# Reshaping a minibinder against regulatory protein RecX

The target is the bacterial regulatory protein RecX.

Target sequence: MKRVSEGRLAVARSVDGEEAAMCSSAFLRGRALALLARREHSRAELHRKLSELGGTGEALGTVLDDLVRERLQSDERFAESFVRSRVVRGQGPQAIATELRARGIDKELLEAALTHGPYDWYAQAAEVRHKRFGPVLPEDARERARQARFLQYRGFTAAQVSHALRCKNLEPD

Starting binder sequence: MSKNDEKIKVKLRVELKLMITGLEALAKKIKKKMRKRKSSGSKENKKLAKILIILIEIIEILRKIDKKLSN

Predicted structure:
Amino acid sequence: MKRVSEGRLAVARSVDGEEAAMCSSAFLRGRALALLARREHSRAELHRKLSELGGTGEALGTVLDDLVRERLQSDERFAESFVRSRVVRGQGPQAIATELRARGIDKELLEAALTHGPYDWYAQAAEVRHKRFGPVLPEDARERARQARFLQYRGFTAAQVSHALRCKNLEPD
Amino acid sequence: MSKNDEKIKVKLRVELKLMITGLEALAKKIKKKMRKRKSSGSKENKKLAKILIILIEIIEILRKIDKKLSN
């Protein structure tokens, strides 16, 4: 009788000892390389995904340590790539920082990527406002509050939101 | 050396290691196929052996490139 997997992820089973393909260091490394080939990953992100595939303990840690030593995985490169992709989607620095922290990026790398990086968050807030609401600045308090809530939801600071709502020179090409 | 150059180099190294891993898996499958056919067809095994030799040579070249990119 043939066993059928109904689209559920097949979980590695302890059937015939140590060479179960899903838990070996070689298997885990191959899966990690495939993930990295698609995009940068943080160490914590790889740890979680490999754990879901059955990776545990020292084998998982050794694979990750090897990838870091080979410079194939880098939290710094991941953070830079992550910020760039989120900026394109119109996210502000507070939302991005929250997501980076959740993926194991420490304070120093956060500051390097968000504060000391190439982004002018005041200009970004104005650009995001302009794209969503058009070039005309909000005239009444109700509309200003609505636009402020949107920009705050996108993760801009109060100062950046305030700037975006009042700066007439923030219509970049 | 720019950050963009480093990112490209890392991407190339990852893709190279994936290719090596895939070619090694293919070589392993060919070796298994040759063993199952020992008693049934030596002409087919000669074709597989030629393919296997070429594959091993390609893997060795790729490993040399990978080693140079790691420096």

All structures and binding outcomes described here are computed, not measured.

## Variant 1

The starting binder, our first reference, receives p.Glu6Lys, p.Val14Phe and p.Leu18Phe, all in helix 1. Beforehand, Glu6 grazes target Arg71, Val14 nestles among target Leu33, Leu36, Ala37 and Leu72, and Leu18 rests on target Leu33 and Ala34.

The prediction flags a possible affinity loss, so the reference stays. The variant cannot be placed reliably on the target, perhaps because the aromatic rings crowd a surface suited to smaller side chains.

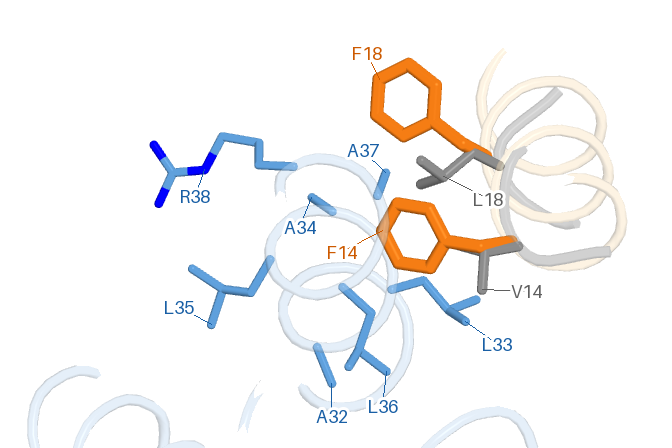
Binder substitutions p.Val14Phe and p.Leu18Phe are overlaid on the reference pose near target Leu33, Ala34, Leu36 and Ala37, with old side chains gray, new ones orange and target residues blue. Each close-up shows one of several predicted models, with close polar atoms joined by dashes; some don't hold up in repeat predictions, and the text doesn't count them.

## Variant 2

This variant combines p.Glu6Trp, p.Arg13Trp and p.Leu18Ile. Binder Arg13 hydrogen-bonds to the backbone of target Glu70 and leans on target loop residue Leu72, while Glu6 and Leu18 sit as before.

The binder's predicted hold is weaker, and the variant is dropped. No dependable bound structure emerges. Losing the arginine's hydrogen bond is one plausible cost.

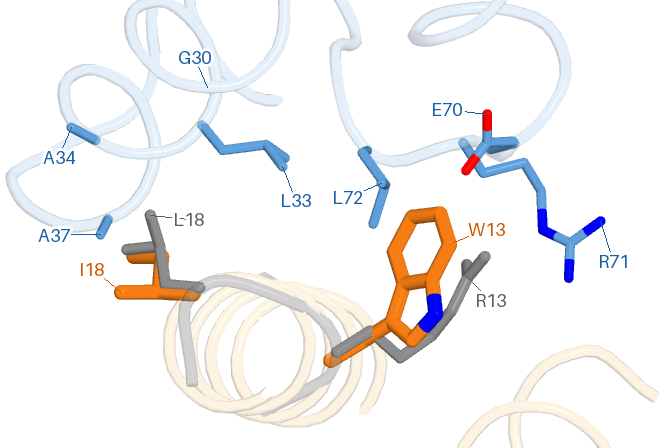
Substitutions p.Arg13Trp and p.Leu18Ile are overlaid on the reference pose near target Leu33, Ala34, Glu70 and Leu72.

## Variant 3

Next come p.Val14Ile and p.Thr21Val. Binder Val14 occupies the target's hydrophobic patch around Leu33, whereas Thr21, further along helix 1, has no lasting target contact.

With both in place, the binder is predicted to outperform the reference and replaces it. Ile14 meets the same target residues as valine did, and Val21 remains unengaged. Isoleucine's extra carbon may fill the patch better, although either substitution could contribute.

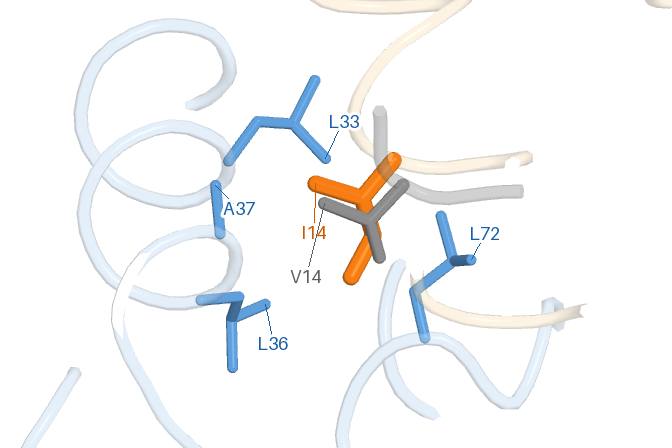
Substitution p.Val14Ile is shown with target Leu33, Leu36, Ala37 and Leu72.

## Variant 4

Here the substitutions are p.Lys11Leu and p.Ile14Ala. Binder Lys11 hydrogen-bonds to the backbone of target Ala37, part of the patch that Ile14 covers.

Introducing them sharply lowers predicted affinity, and neither is kept. The binding geometry becomes uncertain. Alanine probably leaves the patch poorly covered, and a leucine side chain cannot donate a hydrogen bond.

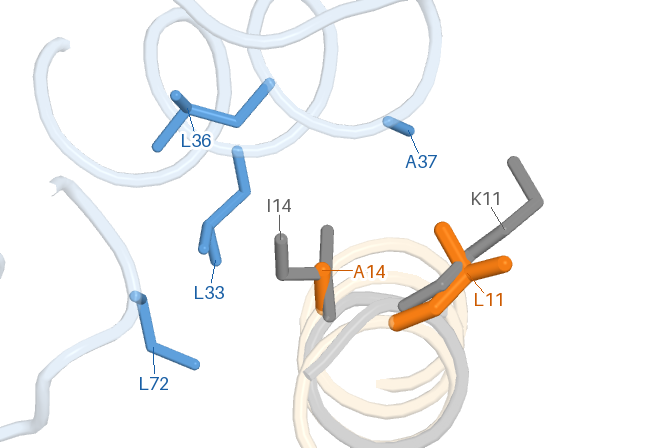
Substitutions p.Ile14Ala and p.Lys11Leu are overlaid on the reference pose near target Leu33, Leu36, Ala37 and Leu72.

## Variant 5

This variant carries p.Lys7Arg, p.Arg13Tyr and p.Leu18Phe. Binder Lys7 lies near the similarly charged target Arg84, Arg13 bonds to the target's Glu70 backbone, and Leu18 meets target Leu33 and Ala34.

The set is flagged for a possible large affinity loss and discarded. There is no trustworthy complex to inspect, but arginine would preserve any repulsion at position 7, and both rings may fit poorly.

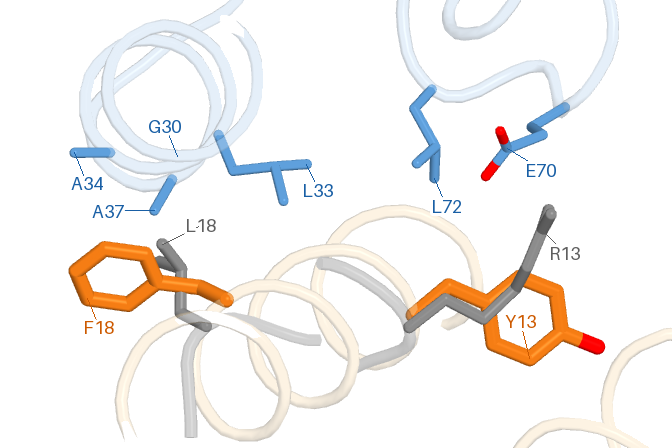
Substitutions p.Leu18Phe and p.Arg13Tyr appear with target Leu33, Ala34, Glu70 and Leu72.

## Variant 6

The substitutions are p.Lys3Pro, p.Arg13Lys and p.Leu18Ile. Binder Lys3, at the start of helix 1, forms a salt bridge with target Glu80, while Arg13 and Leu18 have the partners just described.

In this variant, the modelled hold is much weaker, so the reference stands. No clear binding mode is found. Lysine retains arginine's charge without its reach or hydrogen-bonding geometry, which may matter at position 13, though proline could also disturb the helix.

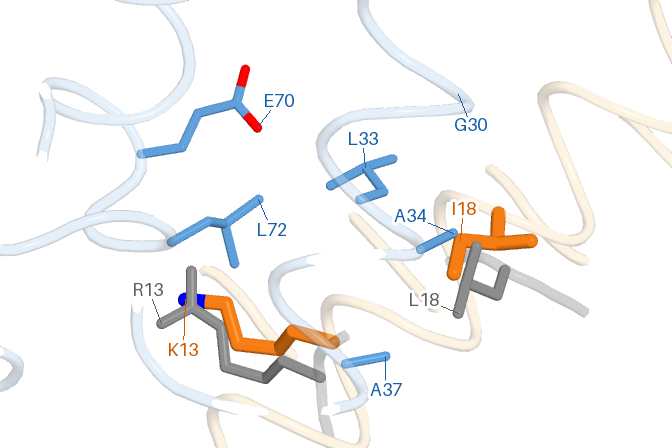
Substitutions p.Leu18Ile and p.Arg13Lys appear with target Leu33, Ala34, Glu70 and Leu72.

## Variant 7

Now helix 1 receives p.Lys17Gln, p.Leu18Ile and p.Ala25Leu. Binder Lys17 forms a salt bridge with target Glu70 and touches target Leu72, but also sits near the target's positive Arg29. Binder Leu18 meets target Leu33 and Ala34, and Ala25 has no regular partner.

With these in place, the binder is predicted to far outperform the reference and takes over that role.

The binder repositions. Its Gln17 hydrogen-bonds to target Arg29 and lies against target Leu33 and Leu72. Binder Ile18 retains target Leu33, Leu25 brushes target Ala26, and Val21 now reaches target Arg29. Meanwhile, binder Val10 leaves target Leu72, and Lys11 loses its hydrogen bond.

Exchanging charge repulsion for a hydrogen bond is a plausible explanation, though it is not isolated here. Notice that p.Leu18Ile also appears in two rejected variants: a group's outcome need not apply to each member.

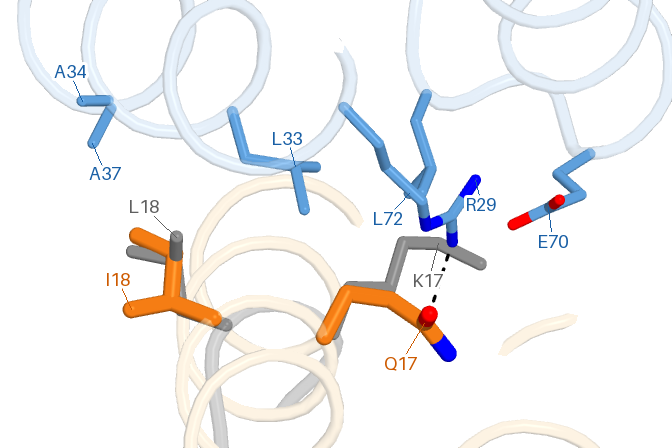
Substitutions p.Lys17Gln and p.Leu18Ile appear near target Arg29, Leu33, Glu70 and Leu72, with the old binder overlaid on the new pose.

## Variant 8

This variant combines p.Ile18Val, p.Lys31Tyr and p.Glu60Arg. Binder Ile18 rests on target Leu33, while Lys31 in helix 1 and Glu60 in helix 2 lack stable target contacts.

Introducing the set lowers predicted affinity, and it is left behind. Val18 still touches target Leu33, but the binder shifts, moving its Val21 from target Arg29 to Gly30. The shorter side chain at position 18 may fit less snugly.

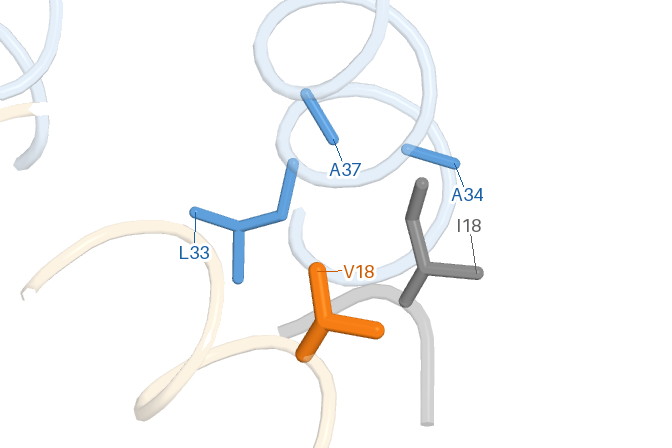
Substitution p.Ile18Val is shown with target Leu33, Ala34 and Ala37.

## Variant 9

Next are p.Ile14Phe, p.Leu25Phe and p.Arg35Gly, all in helix 1. Binder Ile14 covers the hydrophobic patch, Leu25 skims target Ala26, and Arg35 has no consistent partner.

The prediction flags a possible large affinity loss, and the reference remains. The bound arrangement is unresolved. As in variant 1, phenylalanine may be too bulky at position 14, and glycine could also loosen the helix.

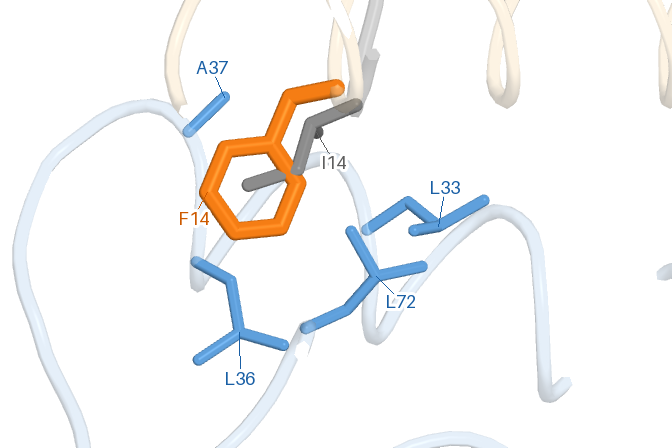
Substitution p.Ile14Phe is shown with target Leu33, Leu36, Ala37 and Leu72.

## Variant 10

Here p.Glu6Asp accompanies p.Glu60Lys. In the current reference, binder Glu6 forms salt bridges with target Arg71 and Arg77, while Glu60 is unengaged.

The binder's predicted hold is essentially unchanged, so the reference is retained. Neither new residue keeps contact with the target. The lost bridges seem to contribute little, as is common for charge pairs exposed to water.

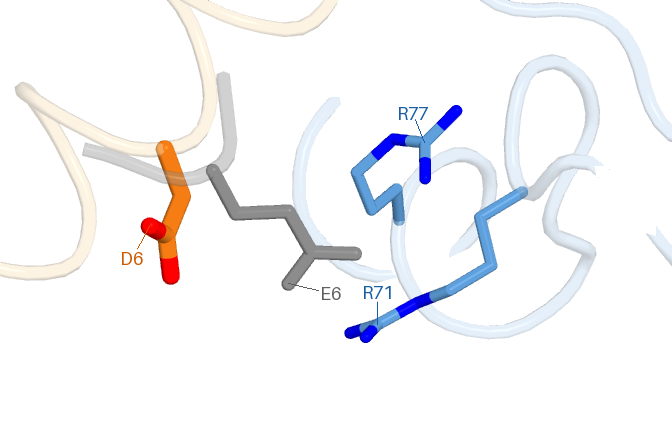
Substitution p.Glu6Asp is shown with target Arg71 and Arg77.

## Variant 11

The substitutions p.Lys3Arg, p.Arg13Gln and p.Gln17Ile each alter a polar contact. Binder Lys3 pairs with target Glu80, Arg13 with the target's Glu70 backbone, and Gln17 with target Arg29.

With these in place, the binder is predicted to fall far short of the reference and is set aside. Its placement is unreliable. Isoleucine's side chain cannot hydrogen-bond to target Arg29, and glutamine may be too short to stand in for arginine.

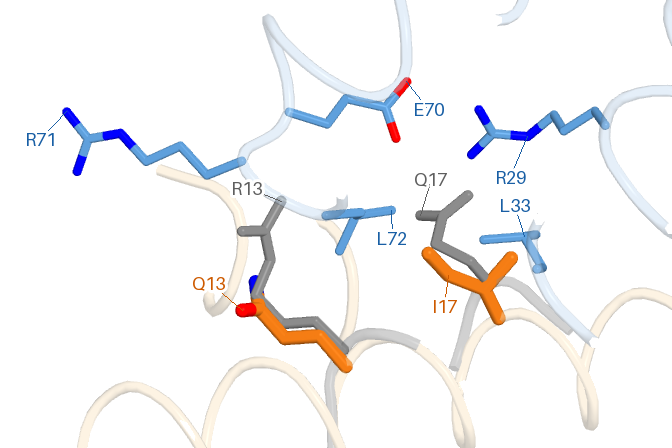
Substitutions p.Gln17Ile and p.Arg13Gln appear with target Arg29, Leu33, Glu70 and Leu72.

## Variant 12

This variant joins p.Arg13Asp to p.Ile56Leu and p.Glu60Leu. Binder Arg13 engages target Glu70 and Leu72, whereas Ile56 and Glu60, in helix 2, make no sustained target contact.

Introducing them greatly lowers computed affinity, and none is kept. The binder shifts, and its Asp13 touches target Leu72 without the backbone hydrogen bond. Both new leucines remain unengaged. Position 13 is the likeliest cause, since aspartate cannot donate that bond and brings negative charge toward target Glu70.

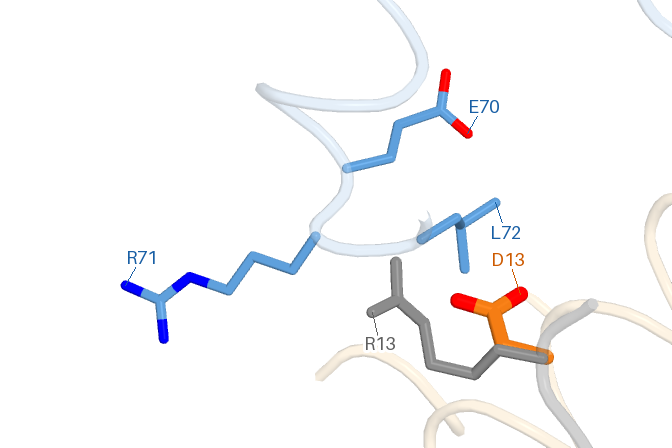
Substitution p.Arg13Asp is shown with target Glu70, Arg71 and Leu72.

## Variant 13

Helix 1 now takes p.Leu12Ile, p.Leu25Val and p.Lys28Phe. Binder Leu25 lightly touches target Ala26, while Leu12 and Lys28 have no lasting partners.

The prediction flags a possible affinity gain, and this variant becomes the reference. In an adjusted pose, binder Phe28 lies against target Glu19 and Met22, and Val21 gains target Ala26. Val25 still only skims that alanine, and Ile12 stays unengaged. The ring probably helps by extending the interface, as methionine pairs well with aromatic side chains, but the accompanying substitutions may share the credit.

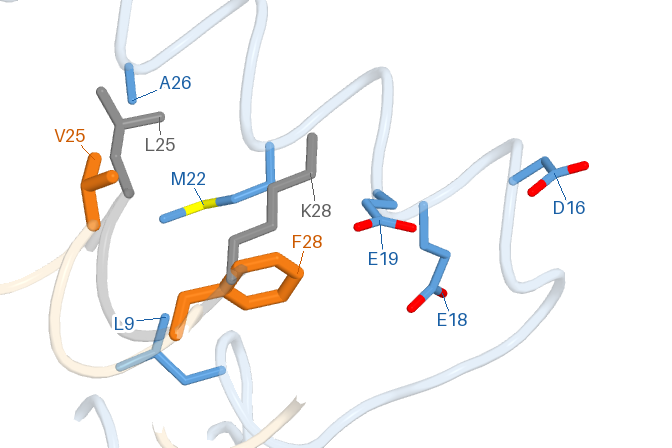
Substitutions p.Lys28Phe and p.Leu25Val appear with target Glu19, Met22 and Ala26.

## Variant 14

The next set is p.Val10Ala, p.Glu24Asp and p.Phe28Leu. Binder Val10 rests against target Arg77, Glu24 grazes target Met22, and Phe28 covers target Glu19 and Met22.

In this variant, the predicted hold is much weaker, and the reference stays. Ala10 and Asp24 fall out of contact, while Leu28 keeps only target Met22. Every side chain shrinks, so the combined loss of packing likely explains the result.

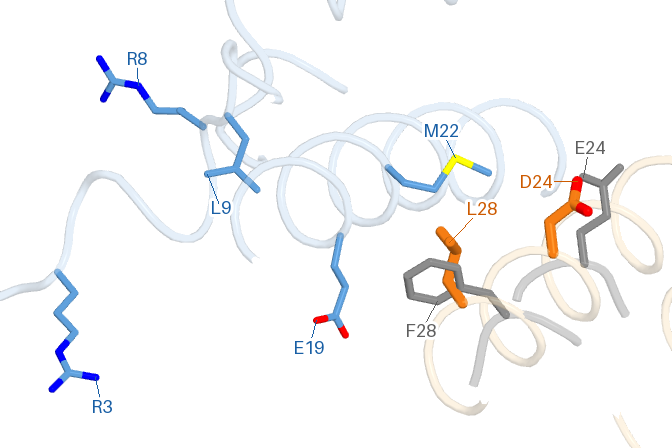
Substitutions p.Phe28Leu and p.Glu24Asp appear with target residues including Glu19 and Met22.

## Variant 15

This variant carries p.Lys3Phe, p.Gln17Asn and p.Glu60Lys. Binder Lys3 pairs with target Glu80, Gln17 engages target Arg29, Leu33 and Leu72, and Glu60 has no partner.

With these in place, the binder roughly matches the reference in predicted affinity and does not replace it. Asn17 reproduces glutamine's contacts, hydrogen bond included. Phe3 and Lys60 are unengaged, but binder Lys7 takes up the salt bridge to target Glu80, which may compensate.

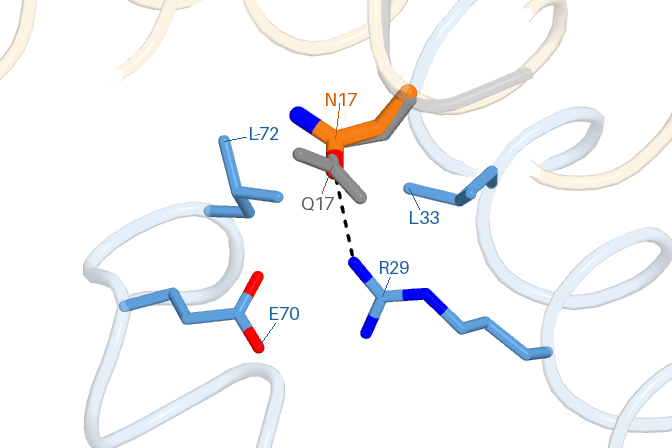
Substitution p.Gln17Asn is shown with target Arg29, Leu33, Glu70 and Leu72.

## Variant 16

Here the substitutions are p.Arg13Tyr, p.Ile14Lys and p.Arg63Gln. Binder Arg13 contacts target Glu70 and Leu72, Ile14 covers target Leu33, Leu36 and Ala37, and Arg63 in helix 2 lacks a stable contact.

Introducing them sharply lowers predicted affinity, so they are rejected. No convincing complex results. Burying lysine's charge in a hydrophobic patch is probably costly, as is giving up the hydrogen bond from Arg13.

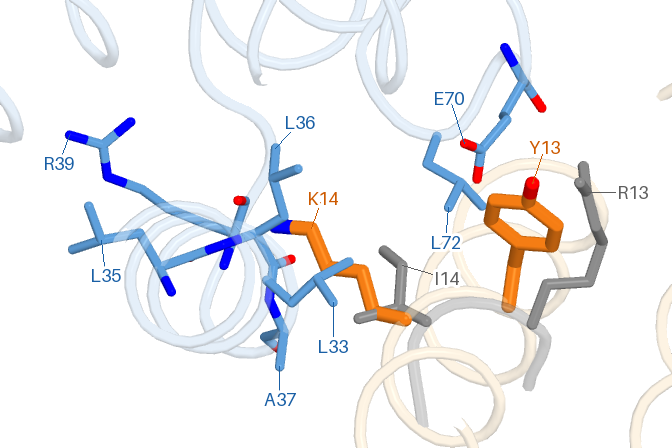
Substitutions p.Ile14Lys and p.Arg13Tyr are overlaid on the reference pose near target Leu33, Leu36, Ala37, Glu70 and Leu72.

## What the predictions favor

The best design is variant 13, with a confidently modelled interface and predicted binding far better than the starting binder's. It accumulates p.Leu12Ile, p.Val14Ile, p.Lys17Gln, p.Leu18Ile, p.Thr21Val, p.Ala25Val and p.Lys28Phe.

Final binder sequence: MSKNDEKIKVKIRIELQIMIVGLEVLAFKIKKKMRKRKSSGSKENKKLAKILIILIEIIEILRKIDKKLSN

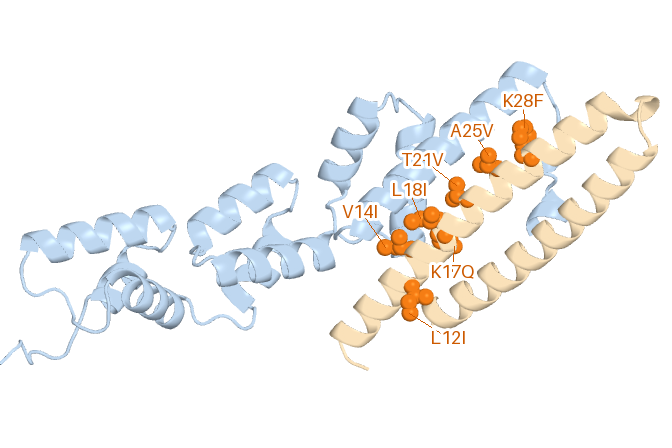
The whole final complex shows the target in pale blue and the binder in pale orange, with side chains that differ from the start as orange spheres.

Binder helix 1 carries the interface. Because substitutions always come in groups, the preferences at individual positions are inferences.

At the center, the predictions favor medium-sized aliphatic side chains, with binder Ile14 against target Leu33, Leu36 and Ala37, and Ile18 against target Leu33. Alongside them, they favor arginine at 13 to reach the target's Glu70 backbone, and a neutral amide at 17, glutamine or asparagine, to hydrogen-bond with target Arg29.

Further out, they favor packing from binder Val10 on target Arg77, Val21 on target Ala26 and Arg29, and an aromatic ring at 28 on target Glu19 and Met22. Binder Lys32 also forms a salt bridge with target Glu19, though its contribution is untested. The salt bridges from binder positions 3 and 6 appear dispensable or replaceable.

The predictions argue against replacing binder Arg13, putting aromatic rings at 14 or 18, making 14 tiny or charged, placing a positive or purely hydrophobic side chain at 17, and trimming the favored side chains at 10, 18 and 28.